Biochemist: The target is an N-acetyltransferase domain-containing protein from Actinomycetes: MHRQGHRFRCVAAVVDMATHALGLHRIQAATLVHNAASQTVLKRSGFERIGVAPSYLQIAGEWQDHVLFQRILF

The starting nanobody, numbered sequentially along its chain, is: QVQLVESGGGSVQAGGSLRLSCAASGVIPGEIYMGWFRQAPGKQREFVAAILWRSGKTYYADSVKGRFTITRDNAKNTMYLQMDSLKPEDTAVYYCNADRYIGGIYIPLYWGQGTQVTVSS

In silico complex, binder last:
């Protein structure tokens, strides 16, 4: 019951907006280190893993490590 | 195009209060994770507080819990940071940001230019 297609399309829309409307050279994305589905969406969306950020965001009352990804847009 | 504009910074004596505002111009699509970060001279930028726009769930750094309160006003597209019981160590440039949130993925897209907060002893 994996709804990855919706998230993939949403990420693609963000990439398009960042490139076309915002004119950004680079964007970054983060997801939990144990969230394999989100990491797969980012990899399929052309993002490259660049490292782990310890205690990056507080989720459910606890600071959580995130995997950081980037995409170079132009 | 969305822009974030901070205001409300200034100088205050220890024990005083300030209220920061972060107004978003334009329509921000989707779920937004909005937050405040701060950076003192010679230090790394650090997380202060954040709010998930739709749910209203809030998050705070341990160093500010009980003293700072983040809120939102949907009608004005504005986030606020009420800072009470200010200490000299709260002195920093405060930045607001907005991340596009897509089911477990956080994409930082928008940052303000920052507003200075100075707390004198």
């Amino acid at each position: 019951m994996h709804r990855q297609g919706h998230r993939f399309r949403c990420v693609a829309a963000v990439v398009d907006m960042a490139t076309h409307a915002l004119g950004l050279h680079r964007i970054q994305a983060a997801t939990l280190v144990h969230n394999a589905a989100s990491q797969t969406v980012l990899k399929r969306s052309g993002f490259e893993r660049i490292g782990v950020a310890p205690s990056y965001l507080q989720i459910a009352g606890e600071w959580q490590d995130h995997v950081l990804f980037q995409r170079i847009l132009f | 195009q969305v822009q974030l504009v901070e205001s409300g910074g200034g100088s205050v004596q220890a024990g005083g209060s300030l209220r920061l505002s972060c107004a978003a111009s334009g329509v921000i699509p989707g779920e937004i994770y909005m937050g405040w970060f701060r950076q003192a001279p010679g230090k790394q930028r650090e997380f202060v507080a954040a709010i998930l726009w739709r749910s209203g769930k809030t998050y705070y750094a341990d160093s500010v819990k009980g003293r700072f309160t983040i809120t939102r006003d949907n009608a004005k597209n504005t986030m606020y940071l009420q800072m009470d019981s200010l200490k000299p160590e709260d002195t920093a440039v405060y930045y607001c940001n907005a991340d596009r949130y897509i089911g477990g993925i956080y994409i930082p897209l928008y940052w303000g230019q920052g507003t200075q907060v100075t707390v004198s002893s």

Structural biologist: Every structure and binding outcome we discuss is a computational prediction rather than a measurement.

Biochemist: What happens in the first step, with binder swaps G104D and Y110F?

Structural biologist: Both sit in CDR3, where the G104 backbone hydrogen-bonds to target T31 and Y110 rests against target L22. Predicted affinity rises, and this becomes the working design. The pose shifts: D104 forms a salt bridge with target R7 and hydrogen-bonds to target T31, N35, S38 and the L32 backbone, while F110 meets target L22 and L24. A carboxylate plausibly suits that polar pocket and phenylalanine the leucines, though either swap could be responsible.

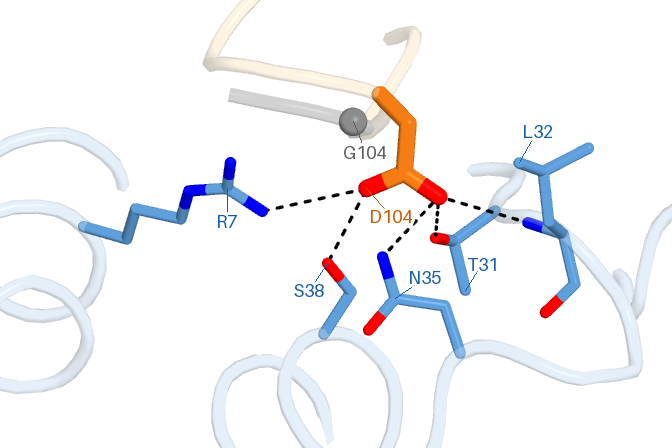
G104D beside target R7, T31, N35 and S38, with the old residue gray, the new one orange and the target blue. Dashes in these pictures mark polar contacts in a single prediction; only those that persist from model to model count as bonds in the text.

Biochemist: What about I105D, P108I and F110Y?

Structural biologist: I105 nestles against target S38, V41 and L42, P108 grazes target Q28, and F110 covers the target's leucine pair. The calculation strongly disfavors the variant and finds no reliable pose. I suspect the cost of burying a charge at 105.

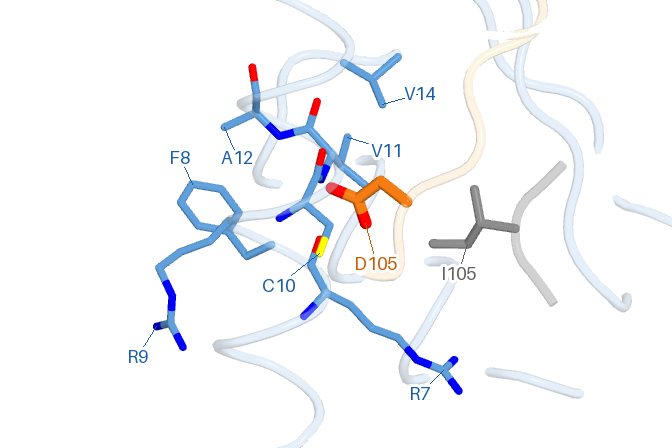
I105D overlaid on the earlier pose, near target R7, V11 and V14.

Biochemist: And I102V with Y106W?

Structural biologist: I102 touches target R7, C10 and V11. Y106 pairs backbone to backbone with target A30 and leans on target Y56 and L57. Predicted binding is essentially unchanged, so neither swap is kept. Both new residues preserve those contacts, suggesting room for conservative changes.

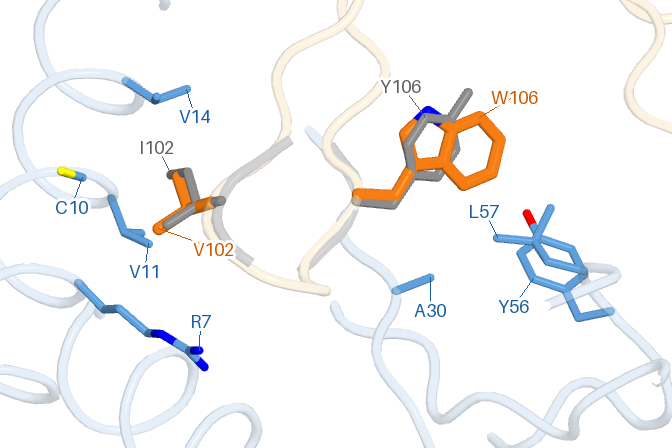
Y106W and I102V with target R7, C10, V11, A30, Y56 and L57.

Biochemist: How does Y106W fare alongside I32L and R54S?

Structural biologist: Y106 sits as before, I32 in CDR1 contacts target M17, and R54 in CDR2 has no steady partner. This version is predicted to bind more tightly, and all three swaps carry forward. W106 keeps the tyrosine's contacts, binder L32 only brushes M17, and S54 stays unengaged. Framework Q44 gains a hydrogen bond to the target P54 backbone, which may help, but no single swap can take the credit.

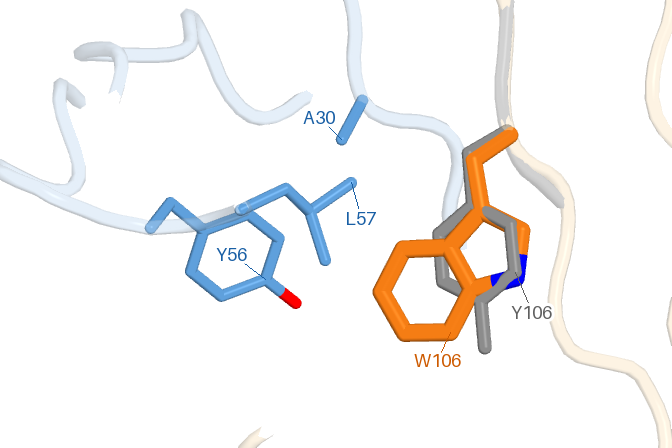
Y106W with target A30, Y56 and L57.

Biochemist: What do R100S and I107P do?

Structural biologist: Both original CDR3 residues lie against target V14, and I107 also reaches target A29. Predicted affinity falls sharply, with no dependable pose. Proline may distort the backbone beside the pairing with target A30, while serine may be too short to cover V14.

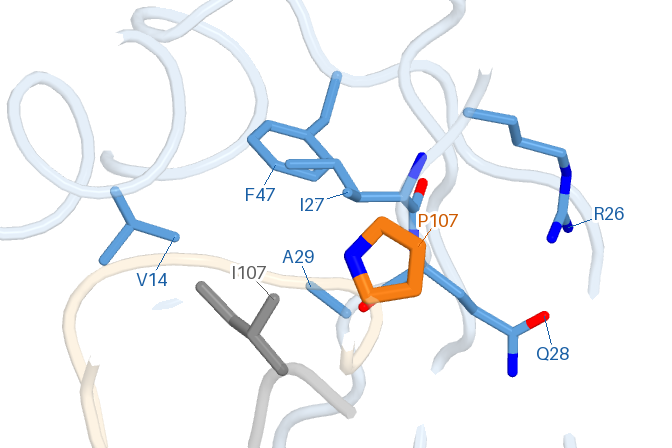
I107P overlaid on the earlier pose, near target V14, I27 and A29.

Biochemist: What about E31Y and L32V in CDR1?

Structural biologist: Binder E31 and L32 each skim target M17. The pair underperforms in silico. Y31 settles against M17, but V32 has no steady contact, so the added ring may not compensate for shortening its neighbor.

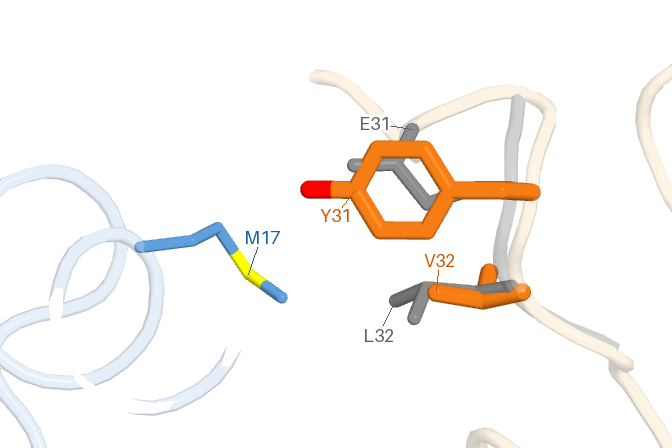
E31Y and L32V with target M17.

Biochemist: And E31Q with I105F?

Structural biologist: E31 lightly touches target M17, while I105 fits against target S38, V41 and L42. Predicted binding is greatly reduced, and no convincing pose emerges. The rigid ring may be too bulky for the isoleucine's place on that helix.

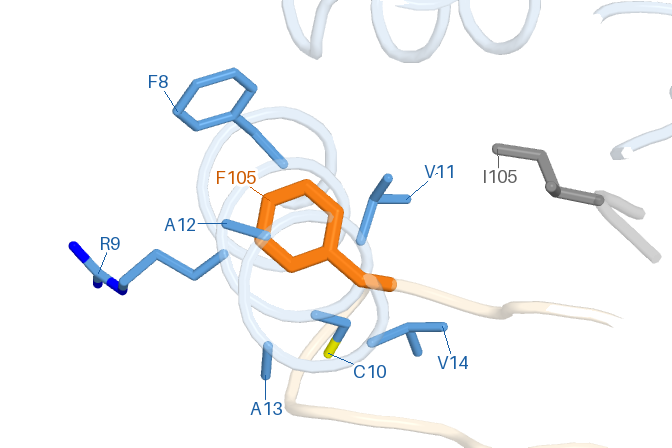
I105F overlaid on the earlier pose, near target C10, V11 and V14.

Biochemist: How do I102W and I107Y fare?

Structural biologist: I102 rests on target R7, C10 and V11, and I107 on target V14 and A29. The variant is predicted to bind far more weakly and cannot be placed reliably. Large aromatics probably crowd the helix that both isoleucines touch.

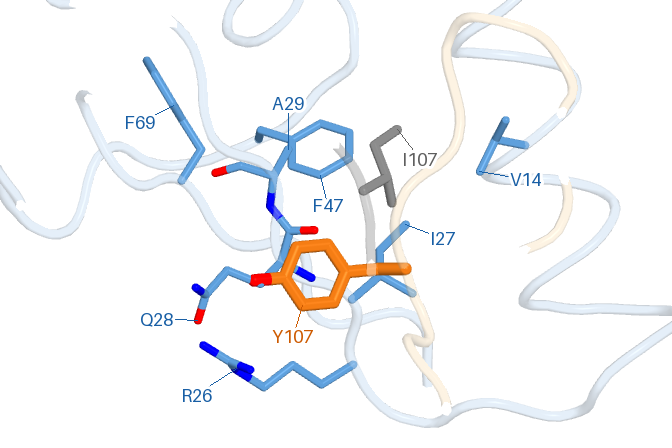
I107Y overlaid on the earlier pose, near target V14, I27 and A29.

Biochemist: What comes of binder swaps L32I and D104E?

Structural biologist: Binder L32 grazes target M17, and D104 engages target R7, T31, L32, N35 and S38. Predicted affinity falls. I32 has no steady contact, and E104 manages only a hydrogen bond to N35 and one from its backbone to T31. Since the charge is the same, the pocket seems to need aspartate's shorter reach.

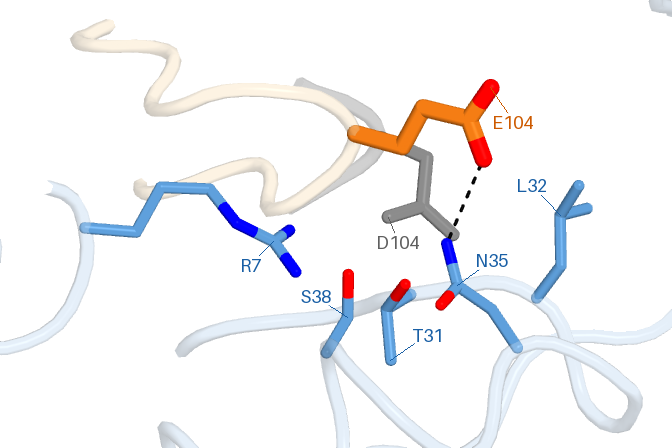
D104E with target R7, T31, L32, N35 and S38.

Biochemist: What about E31R, G103E and I107L?

Structural biologist: E31 and G103 brush target M17 and R7 respectively, and I107 contacts target V14 and A29. The combination is heavily disfavored by the calculation. R31 has no steady partner, and the pose shifts: the backbones of E103 and L107 pair with target Q28 and A30, and L107 moves onto target S38 and L42. CDR3 appears to slip into a less suitable alignment along the target strand.

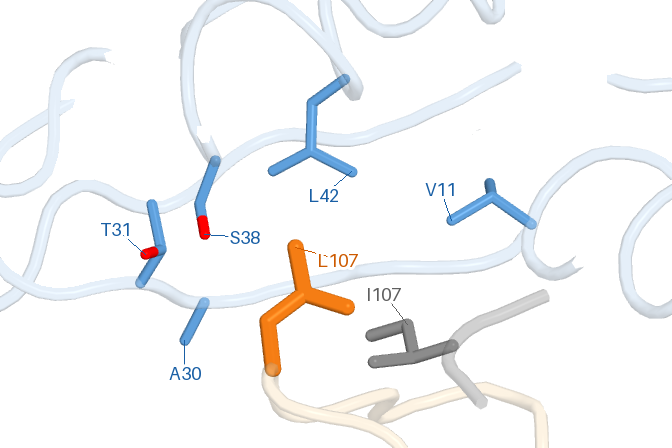
I107L with target A30, S38 and L42, the old binder overlaid on the new pose.

Biochemist: And Y33R with M34L?

Structural biologist: Neither CDR1 residue touches the target consistently. Predicted affinity rises substantially, and both swaps join the working design. The new residues make no steady contact either. Binder Q44 gains a hydrogen bond to the target S55 backbone and binder Q1 leaves target L24, which hardly explains so large a gain. An indirect effect on loop shape is possible.

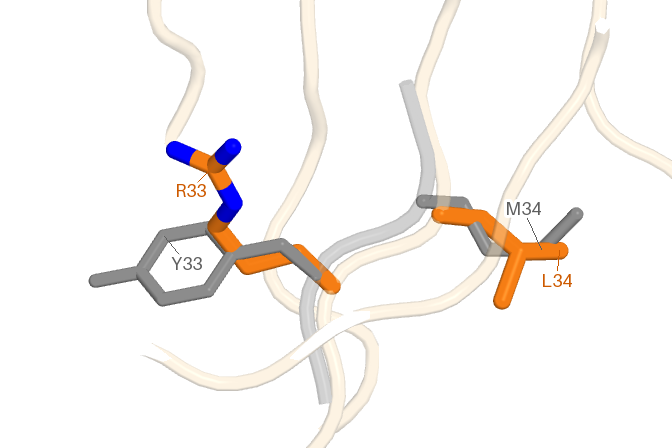
Y33R and M34L, with no target residue close enough to draw.

Biochemist: What happens with R100K and D104G?

Structural biologist: R100 leans on target V14, and D104 hydrogen-bonds to target T31, N35, S38 and the L32 backbone. Predicted binding is much reduced. K100 still reaches V14, whereas G104 offers only a backbone bond to T31, so losing the aspartate's network is the likelier cause.

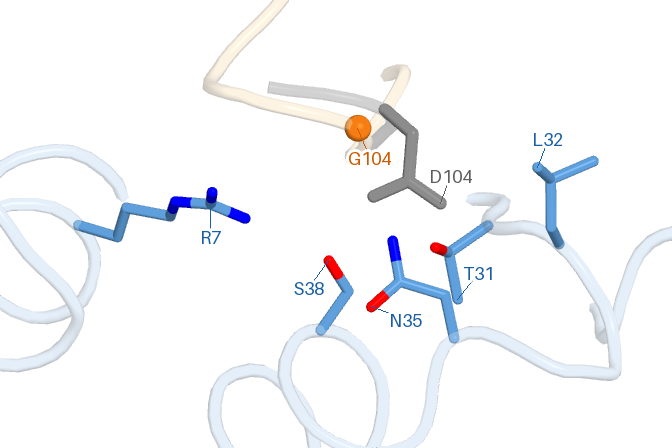
D104G with target T31, L32, N35 and S38.

Biochemist: How about I102W with L109I?

Structural biologist: I102 meets target R7, C10 and V11, while L109, further along CDR3, meets target L24 and I27. This step underperforms badly in silico, without a trustworthy pose. Both variants carrying W102 behave this way, which suggests a size limit, although neither isolates that swap.

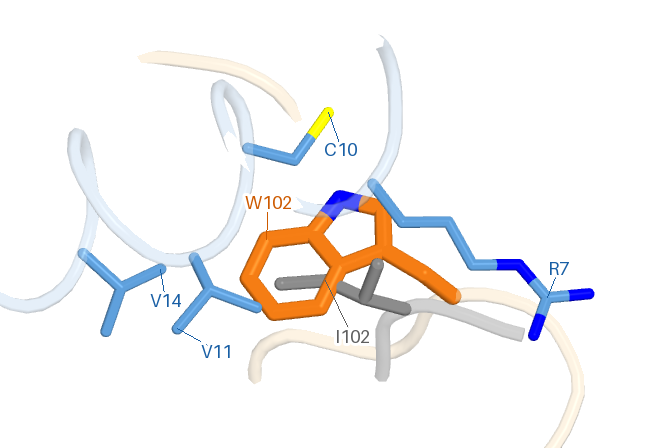
I102W with target R7, C10, V11 and V14.

Biochemist: And I105F, I107Q and L109E together?

Structural biologist: On the target, I105 covers S38, V41 and L42, I107 covers V14, and L109 covers L24 and I27. Predicted affinity falls steeply, and the placement becomes uncertain. Polar side chains probably suit these greasy surfaces poorly, and F105 may add crowding.

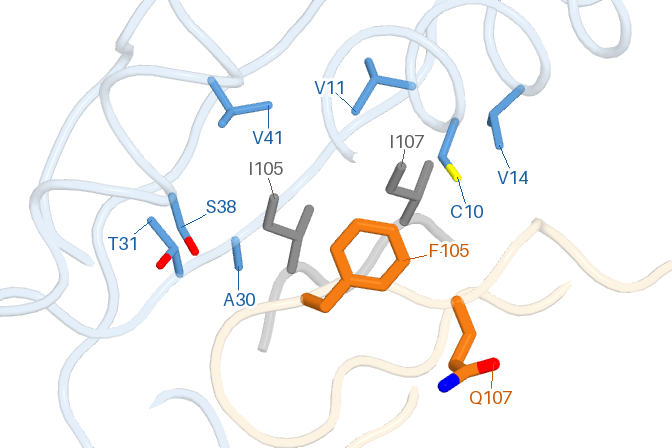
I105F and I107Q with target V11, V14, S38 and V41.

Biochemist: What do I105M and W106D do?

Structural biologist: I105 occupies that same helical patch, and W106 lies on target Y56 and L57 while pairing with target A30. The design is predicted to bind much more weakly. M105 keeps the old contacts and adds target R7 and V11. D106 retains A30 and L57 and hydrogen-bonds to Y56, but CDR1 loses contacts with target M17 and L22. The new interactions may not repay the lost aromatic surface and methionine's flexibility.

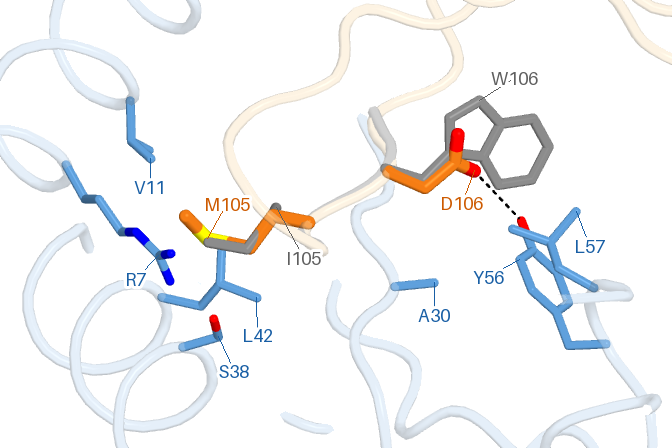
I105M and W106D with target V11, A30, L42, Y56 and L57.

Biochemist: What about I102V, D104G and W106Y?

Structural biologist: I102 touches target R7, C10 and V11, D104 fills the polar pocket, and W106 covers target Y56 and L57. The calculation strongly disfavors this set. V102 loses V11, Y106 loses Y56, and G104 makes only its backbone bond to target T31. Because V102 and Y106 are each tolerated in earlier designs, glycine is the main suspect.

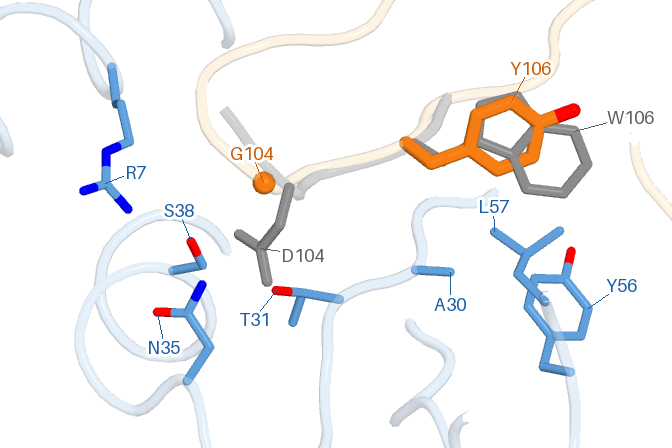
D104G and W106Y with target T31, N35, S38, Y56 and L57.

Biochemist: How do P29I, D104S and I107D fare?

Structural biologist: P29 in CDR1 sits against target M17 and L22, D104 holds its hydrogen-bond network, and I107 touches target V14. Predicted binding is severely reduced, leaving no reliable pose. Serine probably cannot reproduce the network, and D107 would bring charge to a nonpolar surface.

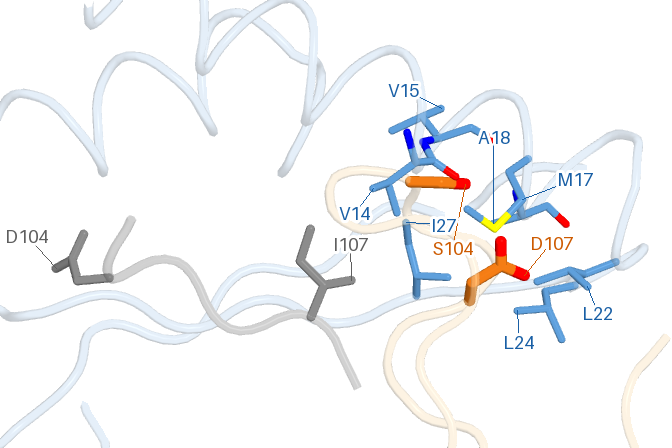
D104S and I107D overlaid on the earlier pose, near target V14, M17 and L22.

Biochemist: And binder swaps L32V, I102V and I105M?

Structural biologist: Binder L32 contacts target M17, I102 the target helix around C10, and I105 the one around V41. Predicted affinity falls a long way. V32 lets go of M17, V102 keeps its partners, and M105 again extends to target R7 and V11. Binder D104 loses its bonds to target T31 and L32, so methionine may be displacing its neighbor.

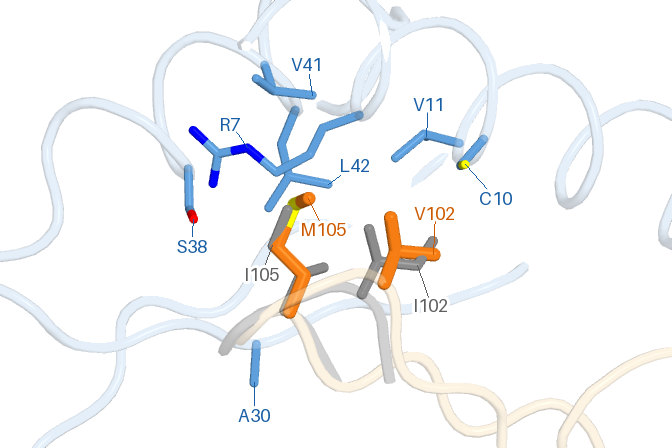
I105M and I102V with target R7, C10, V11, S38, V41 and L42.

Biochemist: Which design comes out best overall?

Structural biologist: The one carrying I32L, Y33R, M34L, R54S, G104D, Y106W and Y110F, which has a confidently modelled interface and far outperforms the start in silico: QVQLVESGGGSVQAGGSLRLSCAASGVIPGELRLGWFRQAPGKQREFVAAILWSSGKTYYADSVKGRFTITRDNAKNTMYLQMDSLKPEDTAVYYCNADRYIGDIWIPLFWGQGTQVTVSS

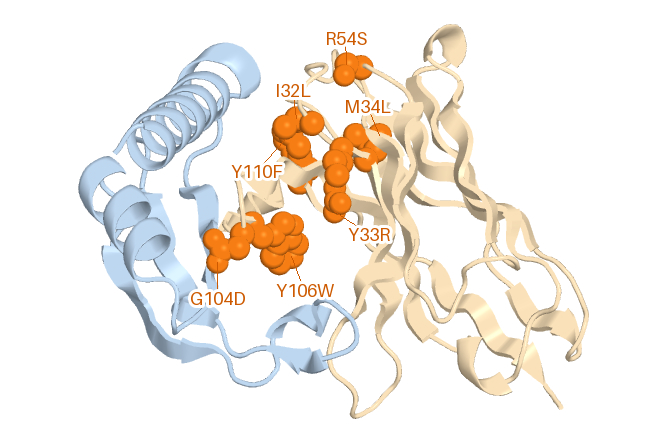
The final complex, target pale blue and binder pale orange, with side chains that differ from the start as orange spheres.

Biochemist: What does this target want from a binder?

Structural biologist: The predictions favor a CDR3 that pairs its backbone with target A30 and places aspartate at 104 among target T31, L32, N35 and S38. Around it, they favor isoleucines at 102, 105 and 107 against the target helices, with valine tolerated at 102, and an aromatic at 106 over target Y56 and L57. Binder L109 and F110 cover the nonpolar patch of target L22, L24 and I27, and binder R100 rests on target V14.

At the edges, CDR1 covers target M17, and framework Q44 and E46 meet target W63. Binder R33 and L34 are favored as a pair despite lacking steady contact.

Since the swaps come in groups, individual blame is tentative. Still, the predictions argue against lengthening or removing the aspartate at 104, large rings at 102, 105 or 107, methionine at 105, proline at 107, valine at 32, and acidic side chains at 105, 106, 107 or 109.